# Antibody variants against an Enterovibrio HPr domain

The target was an HPr domain-containing protein from Enterovibrio; HPr proteins are best known as phosphate carriers in bacterial sugar uptake. The binder was an antibody Fv, a heavy and a light variable domain, numbered here sequentially along each chain. The structures and the binding outcomes are all model predictions, so experiments might show something different.

Target sequence: MEEHVKAKVWLTGGFDLHVRPAARLARLMQGYDARVELAETVDGPWVCATRQAALVRLKLRSDYPVYIRASGQDKIAAMSVIVDCLEGVDCQQRENR

Starting antibody, heavy then light: VH: EVQLVQSGPELKKPGASVKVSCKASGYGATKHIMNWVRQAPGQGLEWMGWINMDTGKQTYADDFKGRFVFSLDTSVSTAYLQISSLKAEDTAVYYCERPTFRSNWGQGTLVTVSS VL: DIQVTQSPSSLSASVGDRVTITCITSTDVDGFVNWYQQKPGKVPKLLISGSSFLHPGVPSRFSGSGSGTDFTLTISSLQPEDVATYYCLQDLGPPLTFGQGTKVEIK

Backbone model:
Amino acid sequence: MEEHVKAKVWLTGGFDLHVRPAARLARLMQGYDARVELAETVDGPWVCATRQAALVRLKLRSDYPVYIRASGQDKIAAMSVIVDCLEGVDCQQRENR
Amino acid sequence: EVQLVQSGPELKKPGASVKVSCKASGYGATKHIMNWVRQAPGQGLEWMGWINMDTGKQTYADDFKGRFVFSLDTSVSTAYLQISSLKAEDTAVYYCERPTFRSNWGQGTLVTVSS
Amino acid sequence: DIQVTQSPSSLSASVGDRVTITCITSTDVDGFVNWYQQKPGKVPKLLISGSSFLHPGVPSRFSGSGSGTDFTLTISSLQPEDVATYYCLQDLGPPLTFGQGTKVEIK
Repeated sequence: MEEHVKAKVWLTGGFDLHVRPAARLARLMQGYDARVELAETVDGPWVCATRQAALVRLKLRSDYPVYIRASGQDKIAAMSVIVDCLEGVDCQQRENR
Repeated sequence: EVQLVQSGPELKKPGASVKVSCKASGYGATKHIMNWVRQAPGQGLEWMGWINMDTGKQTYADDFKGRFVFSLDTSVSTAYLQISSLKAEDTAVYYCERPTFRSNWGQGTLVTVSS
Repeated sequence: DIQVTQSPSSLSASVGDRVTITCITSTDVDGFVNWYQQKPGKVPKLLISGSSFLHPGVPSRFSGSGSGTDFTLTISSLQPEDVATYYCLQDLGPPLTFGQGTKVEIK
């Protein structure tokens, strides 16, 4: 079993990982041979990024980071994509901006 | 991409105050943590603390609680570091830094404190 | 506060040599160690985050490893443009702590 690569990202203010961005993220991550997981704390619980319903249940806020870990053959590529998505506009579409 | 442009160098006498600015530009520039990092001449990097550019919440390292104050002006996407009661040992380059996957550093602001 | 001890403080090596820099934390930091490169007269640049995640655009001769309290930055084949001071940072949570730095020079 390969080791995880880990990252810590900050979501934009006023944005949670709601149904639409969660669905987009889940679909995007299905394209990688990697297990990508998110958590509210460094200790978990860890939620698989391909599980839209589980993503929506995370209480991610701009005032603390989201923790990400990835394992598997595509872990580096998947990490780059999810971090770009979460820090960029594509996944952090503002509901009221 | 996000760019961080800091105010120019400052020459100050002990006891004075200084305010260093860090203007963030680019899409999403005001929506992240902004670190402040000090580097005294010939020395290593020292984390001073951060400000949340979205909420304004400030966090300070113990050695920087007191004379060092972080602030922000969201209307111009600018973070500030104010140092009061300047001492000679405050002479350093002060950096702002976006501490994420897309880590970006300001160019640094040299503050020189001498009599 | 989490103490971070970086070694060596300086090293001199030939082009093509393998270079290893270590970073020891006083407590487990869950792999949240970043590595920065600061070339002379320049601002620091992030190379590696999460102990082993090599950022896009960083040459593949750089790698990071480690777990628990022991972390390593490796340059597999030192190049002239790698002359710099390297810093580790524990990034688990505030306060954050930089190592003291390692100055790397070419013989």

## The target site

The site combined a helix face (Ile76, Met79, Val83, Asp84, Glu87), strand residues (Val5, Lys6, Lys8, Tyr67) and loops around Trp10 to Gly14, Val42 to Asp43 and Ser62 to Asp63. It therefore offered greasy patches, one exposed aromatic ring and charges of both signs. In the starting model, the heavy chain covered the Trp10 loop and the end of the helix, while the light chain covered the strands, the Val42 loop and the start of the helix.

Each variant below was built on the baseline, the best design so far, and compared with it.

## CDR-H1 and the charged tip of CDR-H3

The first variant carried the heavy-chain mutation Met34 to Ile. Met34 sat in CDR-H1 without a steady target contact. With Met34 to Ile, the antibody was predicted to bind the target just like the baseline, which was kept. Ile34 made no steady contact either, which probably explains the small effect, although a hydrogen bond between heavy Thr100 and target Glu87 disappeared.

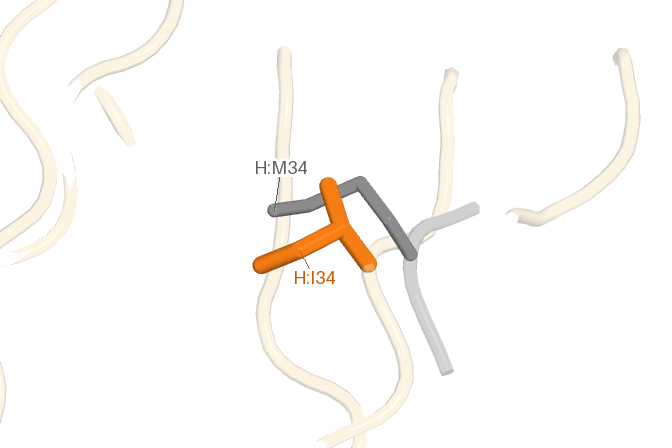
Heavy Met34 to Ile, with the old side chain in gray and the new one in orange; no target residue (blue in these close-ups) is near enough to be drawn. Throughout, dashed lines are the polar contacts of just the one model drawn; the text follows the consensus of the predictions, so the two can differ.

Next came heavy Lys31 to Leu. Lys31, also in CDR-H1, only grazed target Thr12 and Gly13. Binding was evaluated for this mutation, which was predicted to neither help nor hurt, and the baseline stayed. Leu31 had no steady contact, so there was probably little to lose. Nearby, light Leu92 exchanged its packing against Val42 for a backbone hydrogen bond to Lys8.

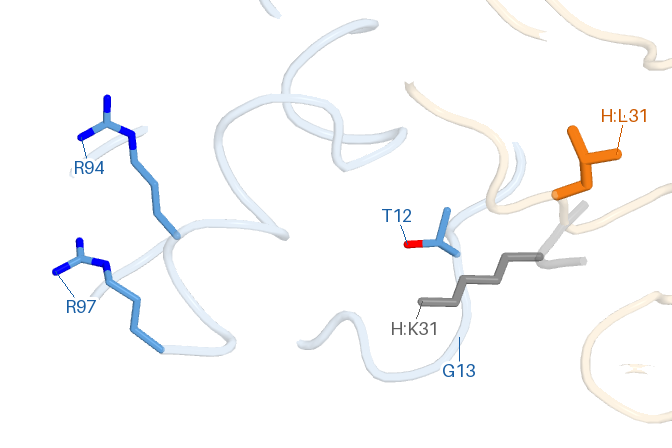
Heavy Lys31 to Leu, with target Thr12, Gly13, Arg94 and Arg97.

In the following variant, heavy Ile33 became Val. Ile33 lay against the ring of target Trp10. The binder with Ile33 to Val was expected to bind as avidly as the baseline, which was not replaced. Val33 still rested on Trp10; both side chains are greasy and branched, so the loss of one carbon probably mattered little.

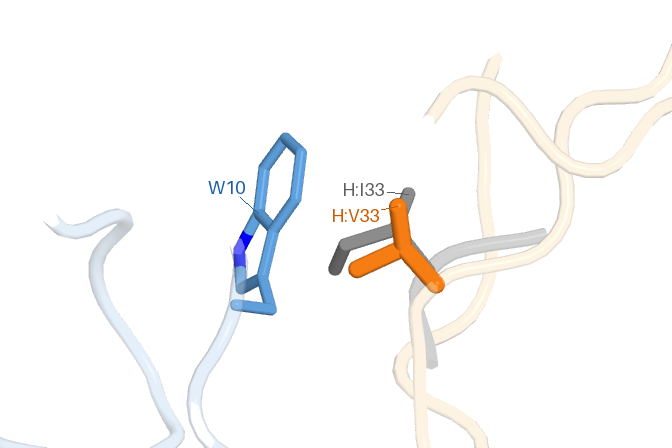
Heavy Ile33 to Val, with target Trp10.

Heavy Tyr27 to Asn was then modelled. Tyr27 sat at the edge of CDR-H1 and leaned on target Val89. Under this mutation, predicted affinity held steady and the baseline was unchanged. Asn27 lost the Val89 contact, which suggests that this contact contributed little. Heavy Phe101 additionally reached Ser80, and light Leu92 gained a backbone hydrogen bond to Lys8.

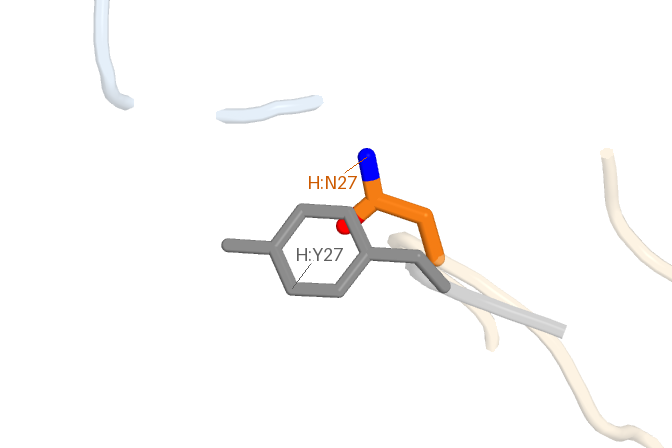
Heavy Tyr27 to Asn, with the old binder laid onto the new pose; no target residue is near enough to be drawn.

The next mutation, heavy Arg102 to Lys, was in CDR-H3, where Arg102 formed a salt bridge with target Asp84. The variant was predicted to bind just like the baseline, which remained in place. Lys102 kept the salt bridge and also packed against Asp84, so a positive charge of either kind appeared to serve here.

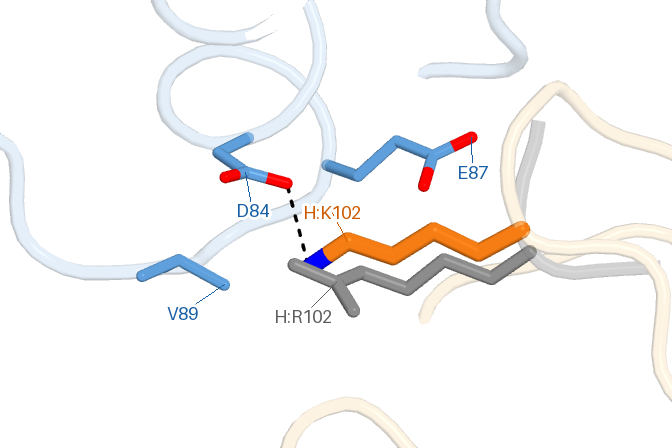
Heavy Arg102 to Lys, with target Asp84, Glu87 and Val89.

Position 27 was revisited with heavy Tyr27 to Met, again replacing the side chain that touched Val89. Binding was evaluated for this mutation, which was predicted to neither help nor hurt, and the baseline was retained. Met27 made no steady contact. With both a polar and a greasy replacement neutral, position 27 looked peripheral.

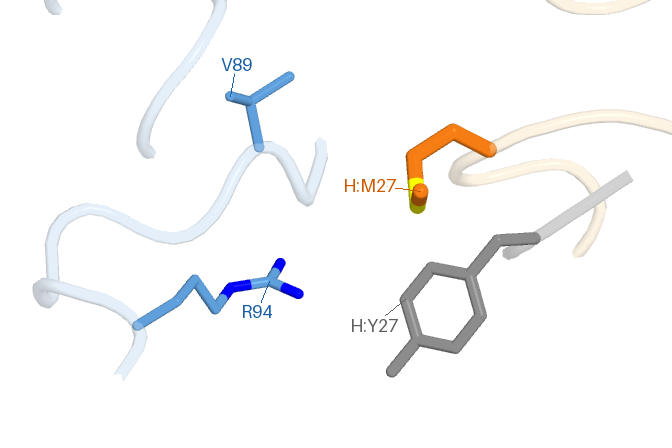
Heavy Tyr27 to Met, with target Val89 and Arg94.

## CDR-L2 on the helix, and Phe101 of CDR-H3

This variant changed light Phe53 to Leu. Phe53, in CDR-L2, packed against Ile76, Met79 and Ser80 on the target helix. The binder with Phe53 to Leu was predicted to bind more avidly than the baseline, and it became the new baseline. Leu53 kept Ile76 and Met79 but let go of Ser80, which heavy Phe101 now touched. A smaller, aliphatic side chain may simply have suited this greasy patch better than a bulky ring.

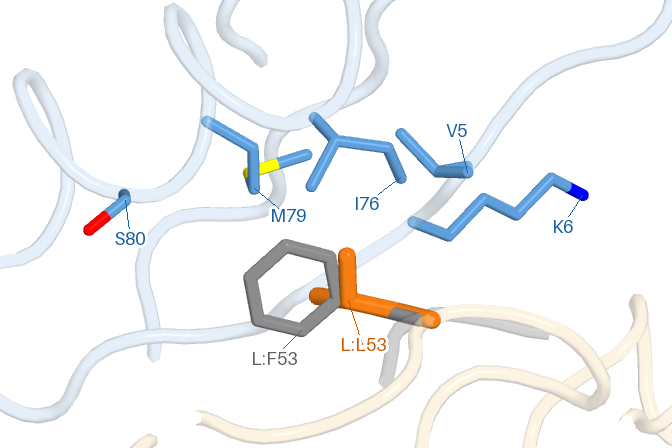
Light Phe53 to Leu, with target Val5, Lys6, Ile76, Met79 and Ser80.

Heavy Phe101 to Gln followed. Phe101, in CDR-H3, packed against target Ser80 and Val83. Under this mutation, predicted affinity held steady, and the Leu53 baseline was kept. Gln101 still covered Val83 but not Ser80, so the aromatic ring did not seem essential.

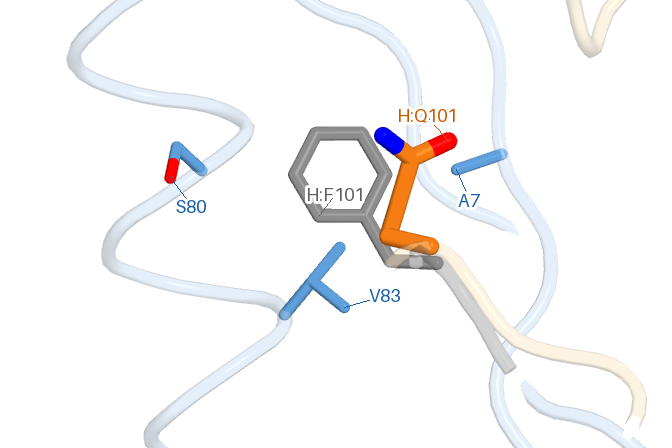
Heavy Phe101 to Gln, with target Ala7, Ser80 and Val83.

## The strand face and the Trp10 loop together

One variant combined heavy Asp54 to Asn, light Phe32 to Gln and light Leu92 to Ile. Asp54, in CDR-H2, hydrogen-bonded to Ser62 and to the backbone of Gly13. Phe32, in CDR-L1, spread over Lys6, Ala7, Lys8 and Tyr67, while Leu92, in CDR-L3, lightly touched Lys8. The combination was predicted to bind the target more loosely, and the baseline stood. Asn54 packed on Thr12 and Gly13 without those hydrogen bonds, Gln32 kept only slight contacts, and Ile92 behaved like Leu92. Polar Gln was probably a poor substitute for a broad greasy surface, but the three effects cannot be separated.

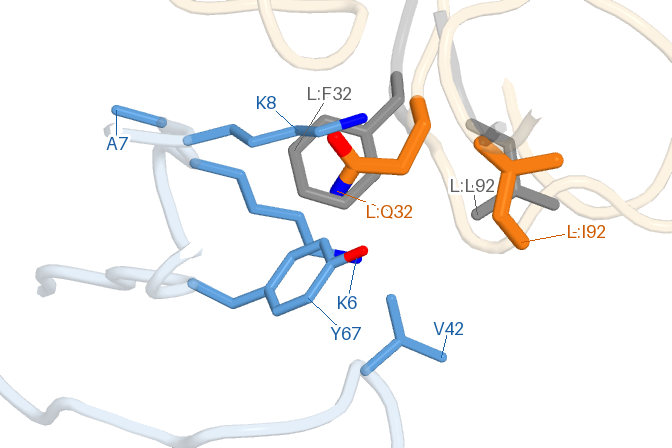
Light Phe32 to Gln and Leu92 to Ile, with target Lys6, Ala7, Lys8, Val42 and Tyr67.

Light Asp91 to Glu was tested alone. Asp91, in CDR-L3, held target Lys8 through a salt bridge and a backbone hydrogen bond. Binding was evaluated for this mutation, which was predicted to hurt, leaving the baseline as it was. Glu91 kept the backbone hydrogen bond and packed on Lys8, but the salt bridge was gone. The charge was the same, so the extra length was the likely problem. Heavy Asp54 also lost its contacts with Ser62.

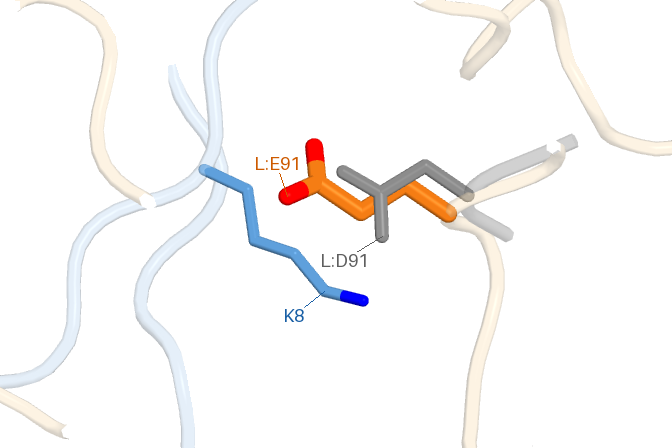
Light Asp91 to Glu, with target Lys8.

Another triple variant joined heavy Arg102 to Gln, light Ser52 to Lys and light Leu53 to Lys. Arg102 paired with Asp84, Ser52 brushed His4 and Val5, and Leu53 covered Ile76 and Met79. The binder with these mutations was predicted to bind far less avidly than the baseline, which was kept. The model gave no reliable placement, so no new contacts can be described. Losing the charge opposite Asp84 and putting one over a greasy patch are both plausible causes.

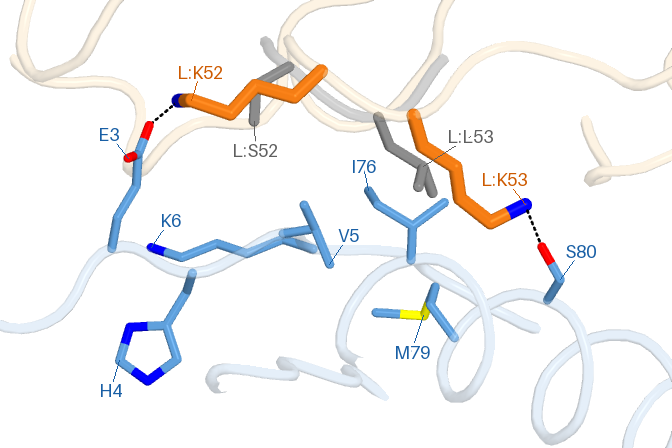
Light Leu53 to Lys and Ser52 to Lys, with target Glu3, His4, Val5, Lys6, Ile76, Met79 and Ser80.

The next variant grouped heavy Thr30 to Ile, Ile33 to Leu and Phe101 to Thr. Thr30 had no steady contact, Ile33 lay on Trp10, and Phe101 packed on Ser80 and Val83. Under these mutations, predicted affinity went down, and the baseline was unchanged. Ile30 still touched nothing steadily, Leu33 stayed on Trp10, and Thr101 kept only Val83. Heavy Lys57 even gained a salt bridge with Asp63, so the contacts do not clearly explain the drop.

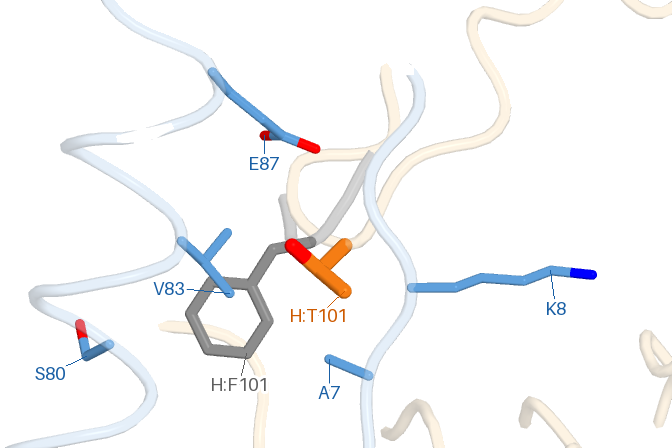
Heavy Phe101 to Thr, with target Ala7, Lys8, Ser80, Val83 and Glu87.

## CDR-L1 beside Asp43, and its neighbors

Light Asp30 to Lys reversed a charge in CDR-L1. Asp30 packed on target Val42 and made a backbone hydrogen bond to Lys6, and in the starting model it sat close to the like-charged Asp43. With Asp30 to Lys, the antibody was predicted to bind the target more tightly, and it became the new baseline. Lys30 kept both older contacts and added a salt bridge with Asp43. Replacing repulsion with attraction is the likely reason.

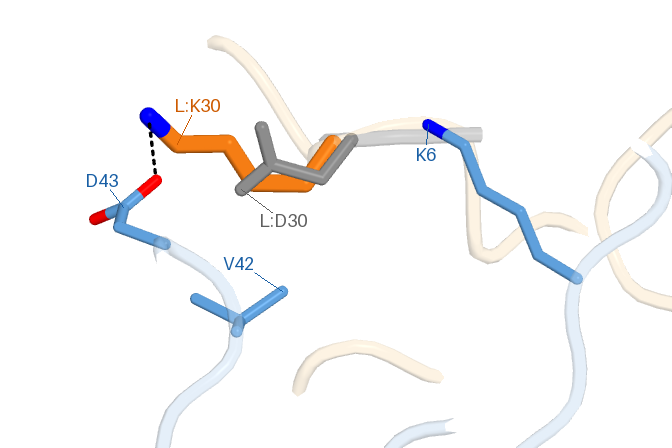
Light Asp30 to Lys, with target Lys6, Val42 and Asp43.

A heavy-chain triple followed: Lys31 to Leu, His32 to Gly and Asp54 to Asn. Lys31 packed on Glu87; the His32 side chain hydrogen-bonded to the backbone of Trp10 and Gly13 and packed on Leu11 and Thr12; Asp54 held Gly13 and Ser62. Binding was evaluated for the set, which was predicted to neither help nor hurt, so the Lys30 baseline stayed. Leu31 lost its contact and Gly32 kept only faint ones, while Asn54 hydrogen-bonded to the backbone of Leu11 and Gly13. Those new bonds may have offset the losses.

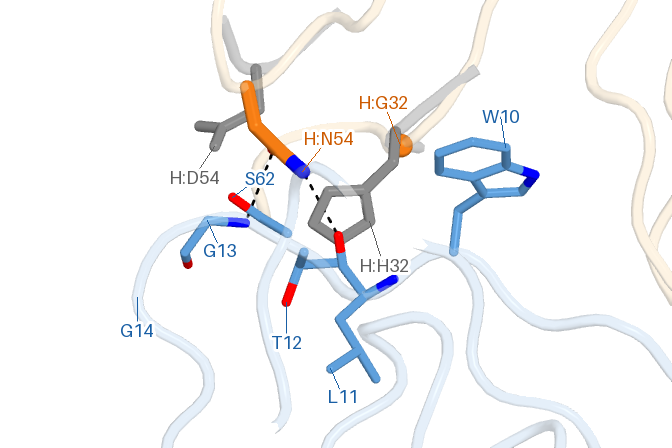
Heavy Asp54 to Asn and His32 to Gly, with target Trp10, Leu11, Thr12, Gly13, Gly14 and Ser62.

The next variant combined heavy Asp54 to Glu, light Phe32 to Leu and light Leu53 to Phe. Asp54 held Gly13 and Ser62, Phe32 spanned Lys6 to Lys8, Val42 and Tyr67, and Leu53 lightly touched Val5, Lys6, Ile76 and Met79. The binder was expected to bind as avidly as the baseline, which was not replaced. Glu54 lost its contacts and Leu32 kept only Tyr67, but Phe53 packed on Val5, Ile76 and Met79. Gains and losses may have balanced.

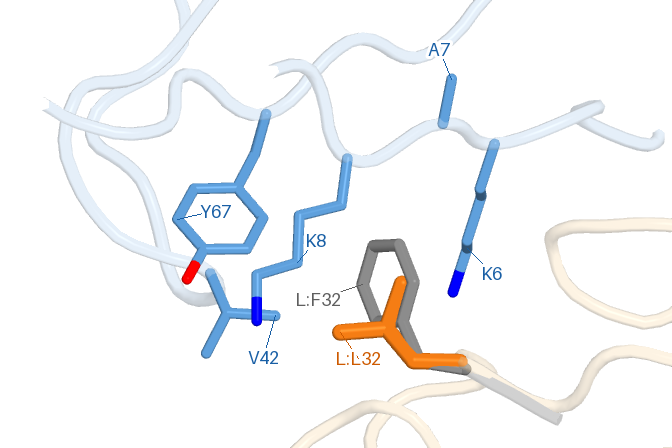
Light Phe32 to Leu, with target Lys6, Ala7, Lys8, Val42 and Tyr67.

Then heavy Ile33 to Val and Pro99 to Asp were joined with light Phe32 to Leu. Ile33 lay on Trp10, Pro99 in CDR-H3 had no steady contact, and Phe32 covered the strand face. Under these mutations, predicted affinity went up, and the variant became the new baseline. Val33 stayed on Trp10, Asp99 now packed there too, and Leu32 held Lys8 and Tyr67. The heavy His32 side chain also hydrogen-bonded to the backbone of Glu87. The added Trp10 contact may have helped, but no single mutation can be credited.

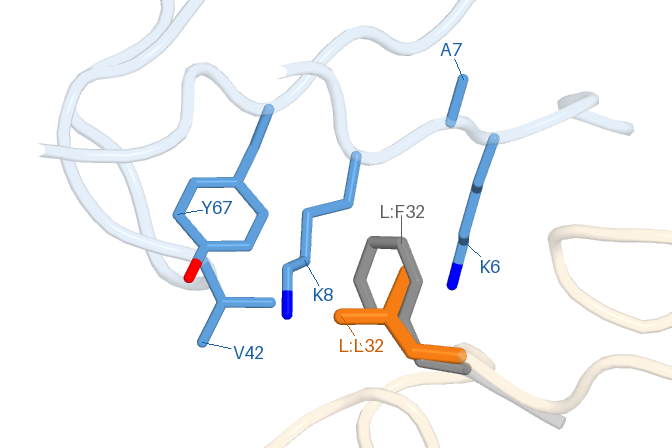
Light Phe32 to Leu, with target Lys6, Ala7, Lys8, Val42 and Tyr67.

A light-chain triple changed Lys30 to Leu, Ser49 to Leu and Leu92 to Pro. Lys30 paired with Asp43 and packed on Val42, framework Ser49 brushed Lys6, and Leu92 packed on Val42. The variant was predicted to bind the target much more loosely, and the baseline was kept. Its pose was too uncertain to read contacts from. Leu30 could not pair with Asp43, which may be part of the reason.

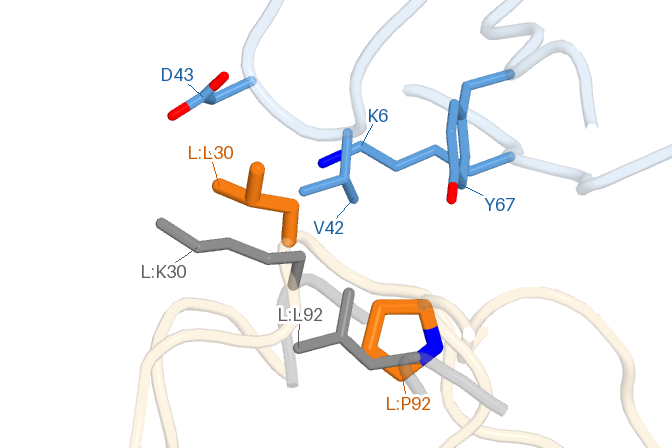
Light Lys30 to Leu and Leu92 to Pro, with target Lys6, Val42, Asp43 and Tyr67.

## The final design

The best design carried heavy Ile33 to Val and Pro99 to Asp, with light Asp30 to Lys, Phe32 to Leu and Phe53 to Leu. It was predicted to bind far better than the starting antibody.

Final antibody, heavy then light: VH: EVQLVQSGPELKKPGASVKVSCKASGYGATKHVMNWVRQAPGQGLEWMGWINMDTGKQTYADDFKGRFVFSLDTSVSTAYLQISSLKAEDTAVYYCERDTFRSNWGQGTLVTVSS VL: DIQVTQSPSSLSASVGDRVTITCITSTDVKGLVNWYQQKPGKVPKLLISGSSLLHPGVPSRFSGSGSGTDFTLTISSLQPEDVATYYCLQDLGPPLTFGQGTKVEIK

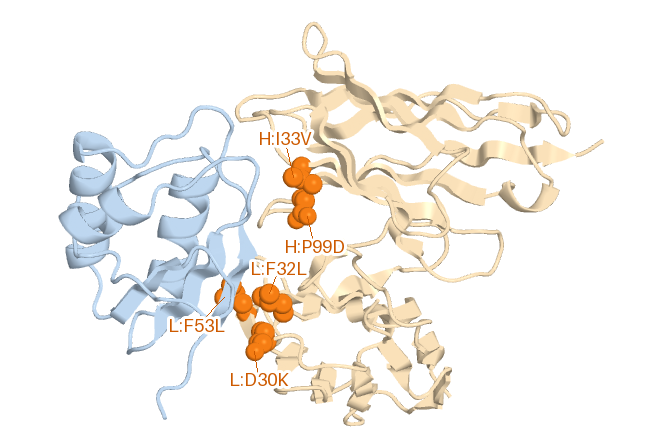
The whole final complex, with the target in pale blue, the binder in pale orange and the side chains that differ from the start as orange spheres.

## What this target wants from a binder

The predictions favored matching charges at the rim. Light position 30 wanted a positive side chain facing Asp43, and light position 91 wanted Asp, not the longer Glu, facing Lys8. Heavy position 102 accepted Arg or Lys opposite Asp84; an uncharged Gln there appeared only in a failed triple, so its cost is unproven.

Greasy contacts mattered between those charges. Light position 53 favored Leu over Phe when tested alone, though Phe was tolerated in one combination; Lys there is best avoided, with the doubt that it was never isolated. Light position 32 probably needs a greasy side chain, Leu or Phe, over Lys8 and Tyr67. At heavy position 33, Val or Ile suited Trp10 equally well.

Other positions were more forgiving. Heavy positions 27 and 34 tolerated change, as did position 31. Heavy Phe101 could become Gln, while Thr remains doubtful. Heavy Asp54 made good contacts with Gly13 and Ser62, yet its replacements were only seen in combinations, with mixed results. Asp at heavy position 99 looked promising beside Trp10, but its own share of the gain is unknown.